Side-chain chemistry of a minibinder against DarP

The site considered here on DarP, the dual-action ribosomal maturation protein of Gammaproteobacteria, posed a problem of mixed chemistry. Its helices presented glutamates, an arginine, a glutamine and a tyrosine, while an adjoining loop offered a leucine and a proline. A binder had to cover nonpolar surface while accommodating charges of both signs, which are costly to withdraw from water without a partner.

Target sequence: MSDADTPGQPQEELPSKSQAKREMQDLRELAAALAALPEERIHQLPASSALIEGLLEVRHLPDGDPRRRQTLYLGRQILEEDEQALRRAVAGQTAGTPEHTRRLHMAERWRERLIHEGKPALTEFMDRYPQTDVQHLRQLIRNAARQSDSGDRNSPRRRLYRYLRERIDEGEQL

Starting sequence of the 66-residue minibinder: NPTLEELAKSYDYMFRRWEKRLRRYQASGDPGDRATLLNAMENVAGILADLIRDYIAQDARDRAAA

Structure prediction before any mutation:
């Protein structure tokens, strides 16, 4: 009962099953809102081509369970995207830029390199983004290397991707 | 509740999306393209299942009326 306050350093804790469901419902609702945008706005989203294509397809699915299932799928895909940029786009405040999209793809490429190439990729990443917690990154890589492509929000591959995105975004801000 | 015509239009659209994704994956071999292909396949299969279910129900009603 008494773990509402984490000690001194905030850390990402594994959410309870109830928290995970609420977070996934929030992501599904975001996907539905994105899919409801005008087509021109969807094309301009700061998102992967795969997410954009999926969002454009939602309006062509039968209303009801098919749309609900597809928005759930797309909500899971948002875990590999810049969620806050997408939320701003729904609010009408941001259009995507080519630079933002390149950074998303860079994080995907780094994930695959770190999983498959091992230490040379890790050394190169640390040289480029020295603010990175190497112990934490090593653990994320280990977990992602063991995981098949299953699971939802907390899959090891998605956790690794999000961490890389954050480090790249921080390292490229001035 | 979608009509049979609406389901058929959705099926046609999603089948074309599946075909496009199949060609893309065959050319690239990329895991990301495979994932979008599998998603399209699931959508096509789901709509087809709905079509079949609705046709079976309609056929049963038509037979009972004869």
């Amino acid at each position: 009962m008494s773990d509402a306050d984490t000690p001194g350093q905030p850390q990402e804790e594994l959410p309870s099953k109830s928290q995970a469901k609420r977070e996934m419902q929030d992501l599904r609702e975001l996907a539905a809102a994105l899919a409801a945008l005008p087509e021109e706005r969807i094309h301009q989203l700061p998102a992967s081509s795969a997410l954009i294509e999926g969002l454009l397809e939602v309006r062509h699915l039968p209303d009801g369970d098919p749309r609900r299932r597809q928005t759930l799928y797309l909500g899971r895909q948002i875990l590999e995207e810049d969620e806050q940029a997408l939320r701003r786009a729904v609010a009408g405040q941001t259009a995507g830029t080519p630079e933002h999209t390149r950074r998303l793809h860079m994080a995907e490429r780094w994930r695959e390199r770190l999983i498959h190439e091992g230490k040379p990729a890790l050394t190169e990443f640390m040289d480029r983004y020295p603010q990175t917690d190497v112990q934490h990154l090593r653990q994320l890589i280990r977990n992602a290397a063991r995981q098949s492509d299953s699971g939802d929000r907390n899959s090891p591959r998605r956790r690794l991707y999000r961490y890389l995105r954050e480090r790249i975004d921080e390292g490229e801000q001035l | 509740n979608p009509t049979l015509e609406e389901l058929a239009k959705s099926y046609d659209y999603m089948f074309r999306r599946w075909e496009k994704r199949l060609r893309r994956y065959q050319a690239s071999g990329d895991p990301g393209d495979r994932a979008t292909l599998l998603n399209a396949m699931e959508n096509v299969a789901g709509i087809l299942a709905d079509l079949i279910r609705d046709y079976i129900a309609q056929d049963a009603r038509d037979r009972a009326a004869a």

All structures were computed, and every verdict on binding is a prediction drawn from a modeled interface, not a measurement.

In the starting model, the binder's first helix paired R17, R21 and R24 with the acidic patch formed by target E53 and E57. Its second helix faced target R69, Q70 and Y73, and both helices reached the target loop at L61 and P62. Each mutant was made from the working design, meaning the best sequence up to that point, and compared with it.

T36K, in the second helix, was predicted to be damaging. The threonine had only grazed target A50 and Y73, and with lysine in its place the binder could not be positioned reliably. A long, charged side chain may have been awkward in these surroundings, but such faint original contacts did not establish a cause.

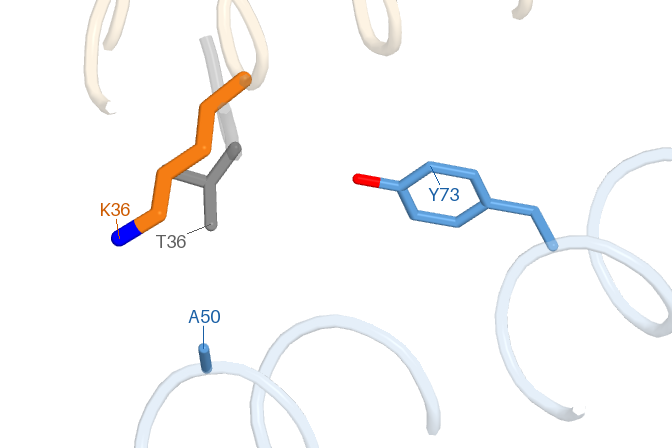
T36K beside target A50 and Y73, with the old side chain in gray, the new one in orange and target residues in blue. These views use one predicted model apiece and draw its polar contacts as dashes; only those that persist from model to model count as bonds in the text.

With D33R, predicted binding was far weaker. Binder D33, near the start of the second helix, had no lasting contact with the target, and the mutant's placement was uncertain, so contacts did not explain the loss. Aspartate often stabilizes the amino end of a helix, and reversing its charge may have affected the binder itself.

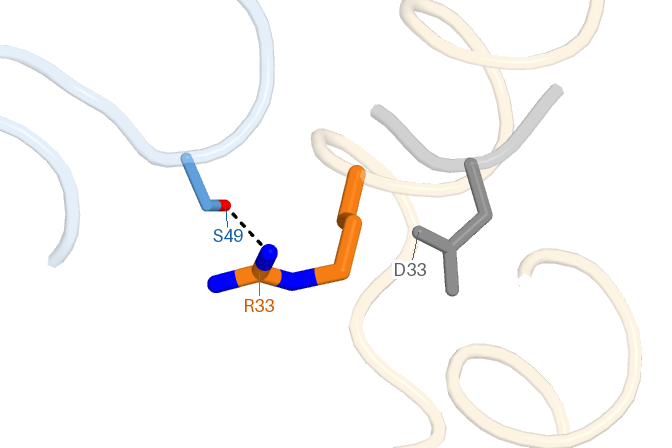
D33R shown with target S49.

The combination of M14T, R24W and N39V was much less likely to bind, by the model. In the first helix, M14 had rested against target E57 and L61, and R24 had formed a salt bridge with target E53. In the second, N39 had hydrogen-bonded to target Q70 and leaned on target Y73. No dependable complex emerged. The mutant shortened a nonpolar side chain and removed both a charge and an amide, and any of these could have contributed.

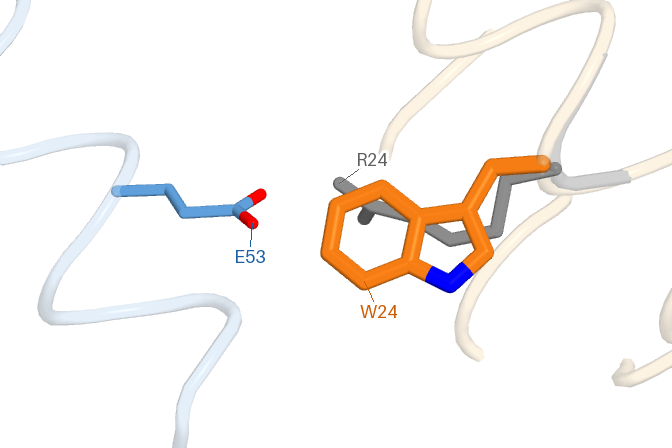
R24W near target E53, with the mutant laid onto the earlier design's pose.

N43L was predicted to be tolerated, with binding about unchanged, and was not carried forward. This second-helix asparagine had touched target L61 and hydrogen-bonded to target R69 and Q70. Leucine simply lay against target Q70, while binder I47 gained contact with target P66. The new packing may have offset the lost hydrogen bonds.

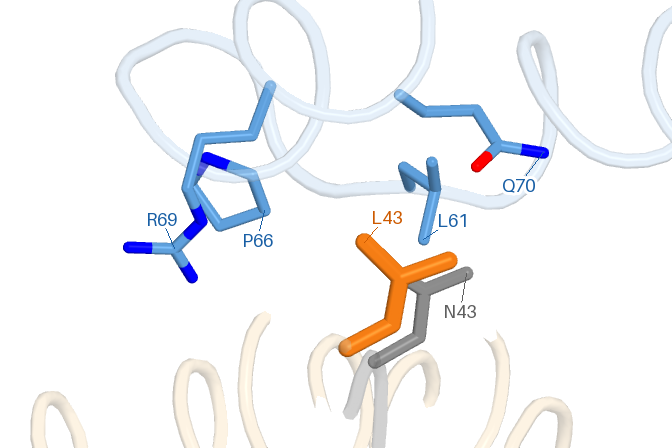
N43L among target L61, P66, R69 and Q70.

Predicted affinity fell when S10M, R17M and R21I were made together in the first helix. Binder S10 had hydrogen-bonded to the backbone of target H60, R17 had paired with target E57, and R21 with target E53 and E57. Nonpolar replacements could supply none of these polar interactions, and the model found no convincing arrangement. Leaving the glutamates with less charge compensation was a plausible cause, although no substitution was isolated.

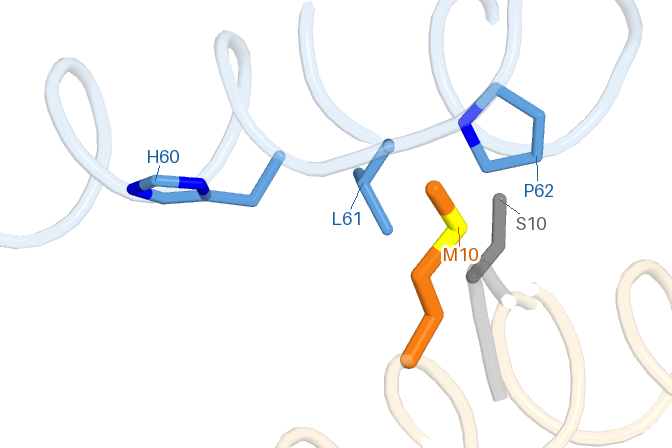
S10M beside target H60, L61 and P62.

The P2D mutant was predicted to bind more weakly. The proline, in the binder's amino-terminal loop, had lain against target P62, whereas aspartate made no persistent contact. Binder I47 picked up target L61, apparently without making up the difference. A strongly hydrated carboxylate was probably a poor substitute for a nonpolar ring.

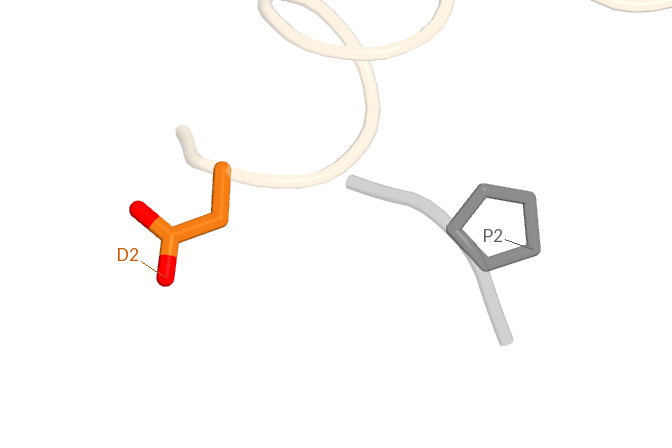
P2D, with the old binder laid onto the new pose and no target residue close enough to be drawn.

N43T left predicted affinity about where it was, and the working design kept its asparagine. Threonine preserved the contact with target L61 and the hydrogen bond to target Q70, but not the one to target R69. Binder R17 added a salt bridge to target E53, and binder I47 reached target P66. Together with the leucine result, this suggested that position 43 accepted quite different neutral side chains.

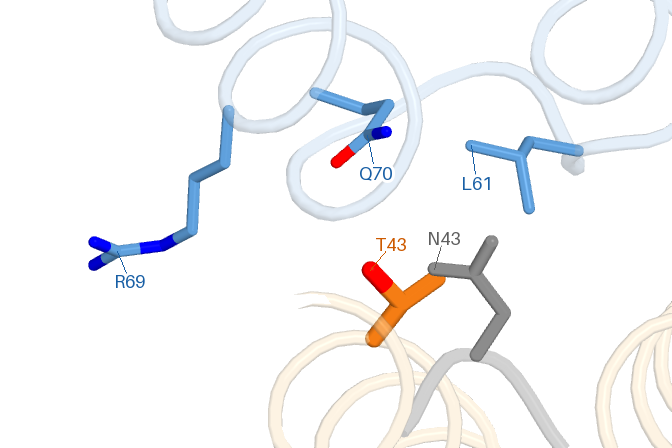
N43T with target L61, R69 and Q70.

For P2E, predicted binding was weaker. The ring that had met target P62 was gone, and the complex was too uncertain for new contacts to be read. Since both acidic replacements had fared poorly, the loss of proline's packing or rigidity, or the added negative charge, seemed more relevant than side-chain length.

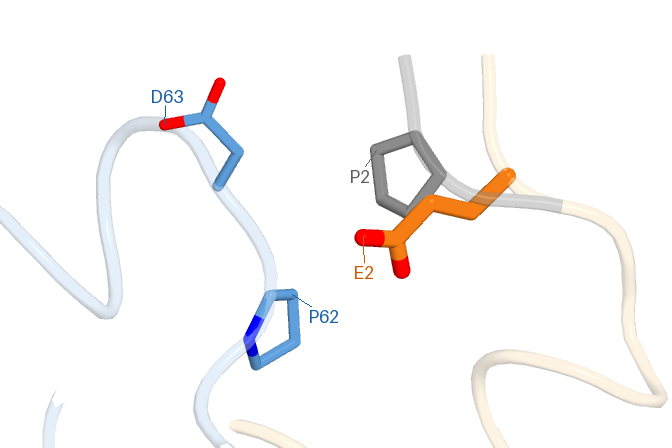
P2E near target P62 and D63, with the mutant laid onto the earlier design's pose.

R17Y, N39V and N43T together were predicted to be severely damaging. Tyrosine could not reproduce the salt bridge from binder R17 to target E57, nor valine the hydrogen bond from binder N39 to target Q70, and no trustworthy placement was found. N43T had been tolerated alone, which pointed toward the other substitutions or their combination. N39V had now appeared in two poor mutants, though never by itself.

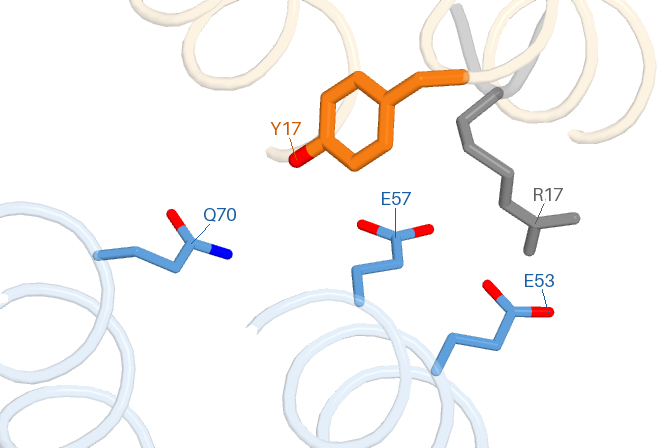
R17Y with target E53, E57 and Q70, the mutant overlaid on the earlier design's pose.

N43E made predicted affinity fall sharply. Glutamate might have seemed a natural partner for target R69, to which the asparagine had hydrogen-bonded, yet the model could not settle on a binding mode. Because leucine and threonine were both tolerated, charge was the likeliest difficulty. A carboxylate close to target L61 and next to binder E42 may have cost more in desolvation and repulsion than an ion pair could repay.

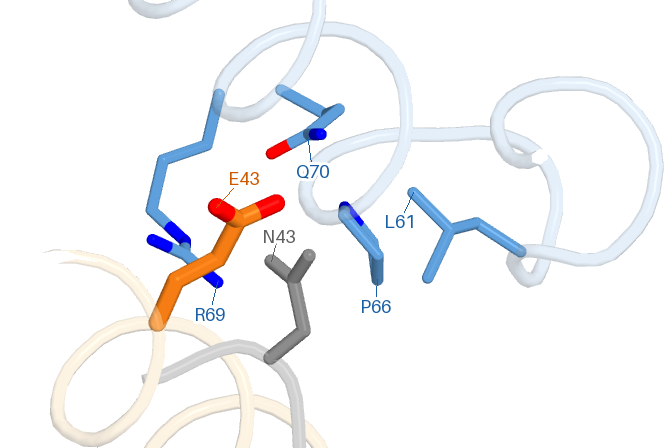
N43E among target L61, P66, R69 and Q70, with the mutant laid onto the earlier design's pose.

I47V, in the second helix, was predicted to be advantageous and entered the working design. Valine kept the isoleucine's contact with target P62 despite being one carbon smaller. Binder M14 gained packing against target H60 and binder D50 against target P66, while binder S10 lost its packing against target P62. The smaller side chain may have let the helices sit more comfortably around the loop.

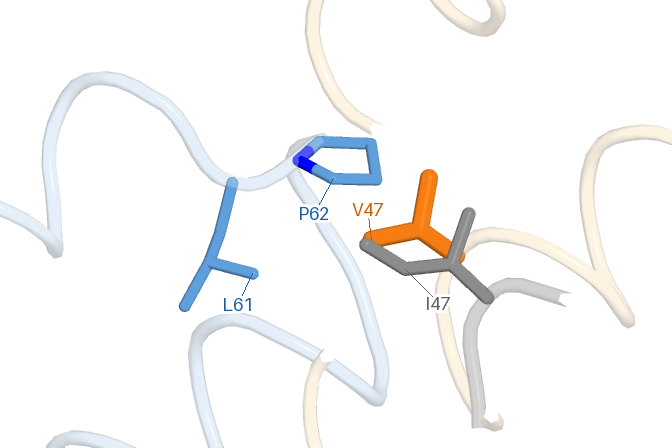
I47V beside target L61 and P62.

With E42I, the binder was predicted to bind far more tightly, and this substitution was also kept. The second-helix glutamate had formed a salt bridge with target R69, whereas isoleucine had no consistent target partner. The binder shifted, bringing its N43 against target Y73, its V47 against target L61, and its G46 backbone into a hydrogen bond with target R69. In exchange, binder L7 left target P62, M14 left target H60, and N39 lost its hydrogen bond to target Q70. The benefit therefore appeared indirect, perhaps because releasing the target arginine allowed a better overall fit.

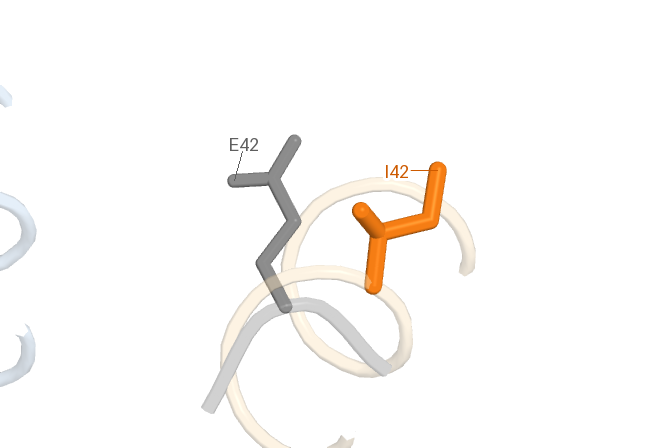
E42I, with the old binder overlaid on the new pose and no target residue near enough to show.

T36K, made on the working design that now carried I47V and E42I, gave much weaker predicted binding. The threonine had no regular target contact in this design, and the mutant could not be placed with any assurance. As a lone substitution, lysine had now been unfavorable in two backgrounds, for reasons the contacts did not reveal.

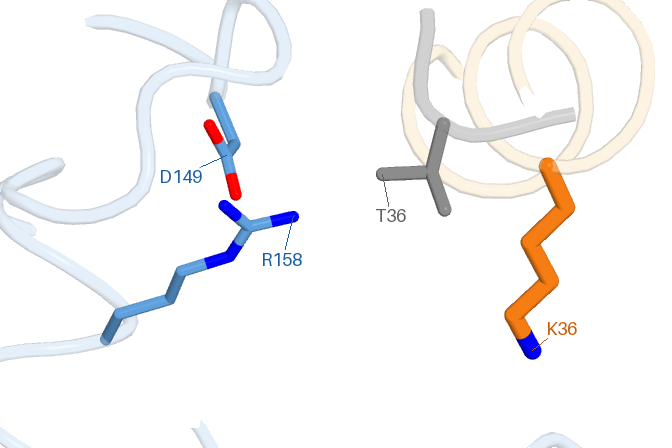
T36K with target D149 and R158, the mutant laid onto the earlier design's pose.

P31R, at the start of the second helix, was predicted to be highly damaging. Neither proline nor arginine held a stable target contact in this comparison, but the binder moved. Its R21 gained a salt bridge with target E53, and its L51 lost contact with target L61. Proline suits the first turn of a helix and may have helped set the binder's geometry, which would explain an effect at a distance.

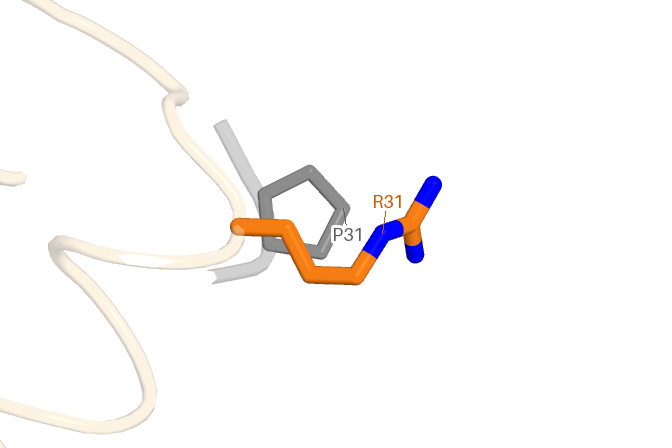
P31R, with the old binder laid onto the new pose and no target residue within drawing range.

Predicted affinity rose with T36K, N39D and A40E, and all three joined the working design. Binder N39 had only brushed target Y73, whereas D39 packed against it and formed a hydrogen bond, consistent with a carboxylate accepting from a tyrosine hydroxyl. Binder K36 now skimmed target A50, and E40 lightly met target A50 and Y73, where alanine had grazed only the tyrosine. As the pose shifted, binder P2 regained target P62, and binder D54 exchanged its packing and backbone hydrogen bond with target D65 for contact with target P66. D39 made the clearest new interaction, but credit could not be assigned to it alone. The new acids lay about one helical turn from K36 and may have balanced its charge, which could explain why lysine was acceptable in their company.

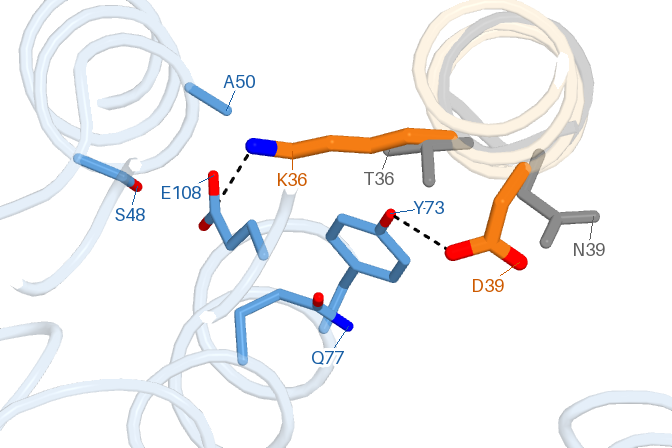
N39D and T36K near target A50, Y73 and Q77, with the old binder laid onto the new pose.

The mutant with P2K, D33E and L51Y was far less likely to bind, by the model, and was set aside. Binder K2 still lay against target P62, and position 33 remained without a lasting contact. In the second helix, L51 had nestled against target P62 and P66, while tyrosine made only glancing contact with target P66. A poor fit of the larger ring was the most visible explanation, although the other substitutions could not be excluded, since both positions had been sensitive before.

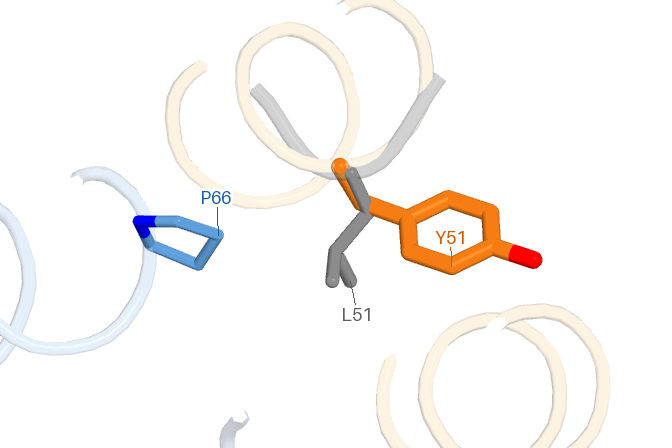
L51Y near target P66, with the old binder laid onto the new pose.

The best design overall carried T36K, N39D, A40E, E42I and I47V. Its interface was modeled with confidence, and its predicted binding was far stronger than that of the starting design.

Final sequence: NPTLEELAKSYDYMFRRWEKRLRRYQASGDPGDRAKLLDEMINVAGVLADLIRDYIAQDARDRAAA

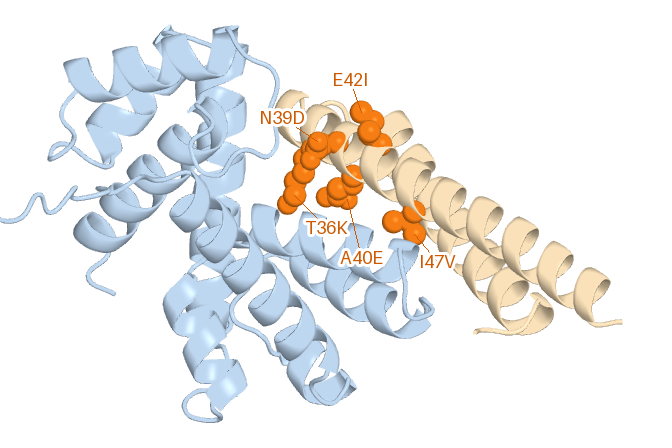
The whole final complex, with the target in pale blue, the binder in pale orange and the side chains that differ from the start as orange spheres.

The predictions favored a binder that matched each part of this site with its own chemistry. On the first helix, arginines at 17, 21 and 24 met the acidic patch of target E53 and E57. Binder Y13 and M14 supplied packing across target E57, H60 and L61, and the small hydroxyl side chain of S10 reached the backbone of target H60. On the second helix, binder D39 engaged target Y73 as part of a favorable set with K36 and E40, and a neutral residue at 43 met target Q70. Target R69 was best served by the binder's G46 backbone and D50, with isoleucine at 42. Aliphatic side chains of modest size, binder V47 and L51, covered target L61, P62 and P66, while binder prolines at 2 and 31 rested against target P62 and H116, respectively.

The predictions disfavored acids at binder positions 2 and 43, arginine at 31 or 33, and lysine at 36 without its acidic neighbors. On the less certain evidence of combined substitutions, they also argued against replacing the first-helix arginines with uncharged residues, placing valine at 39, or enlarging L51 to tyrosine.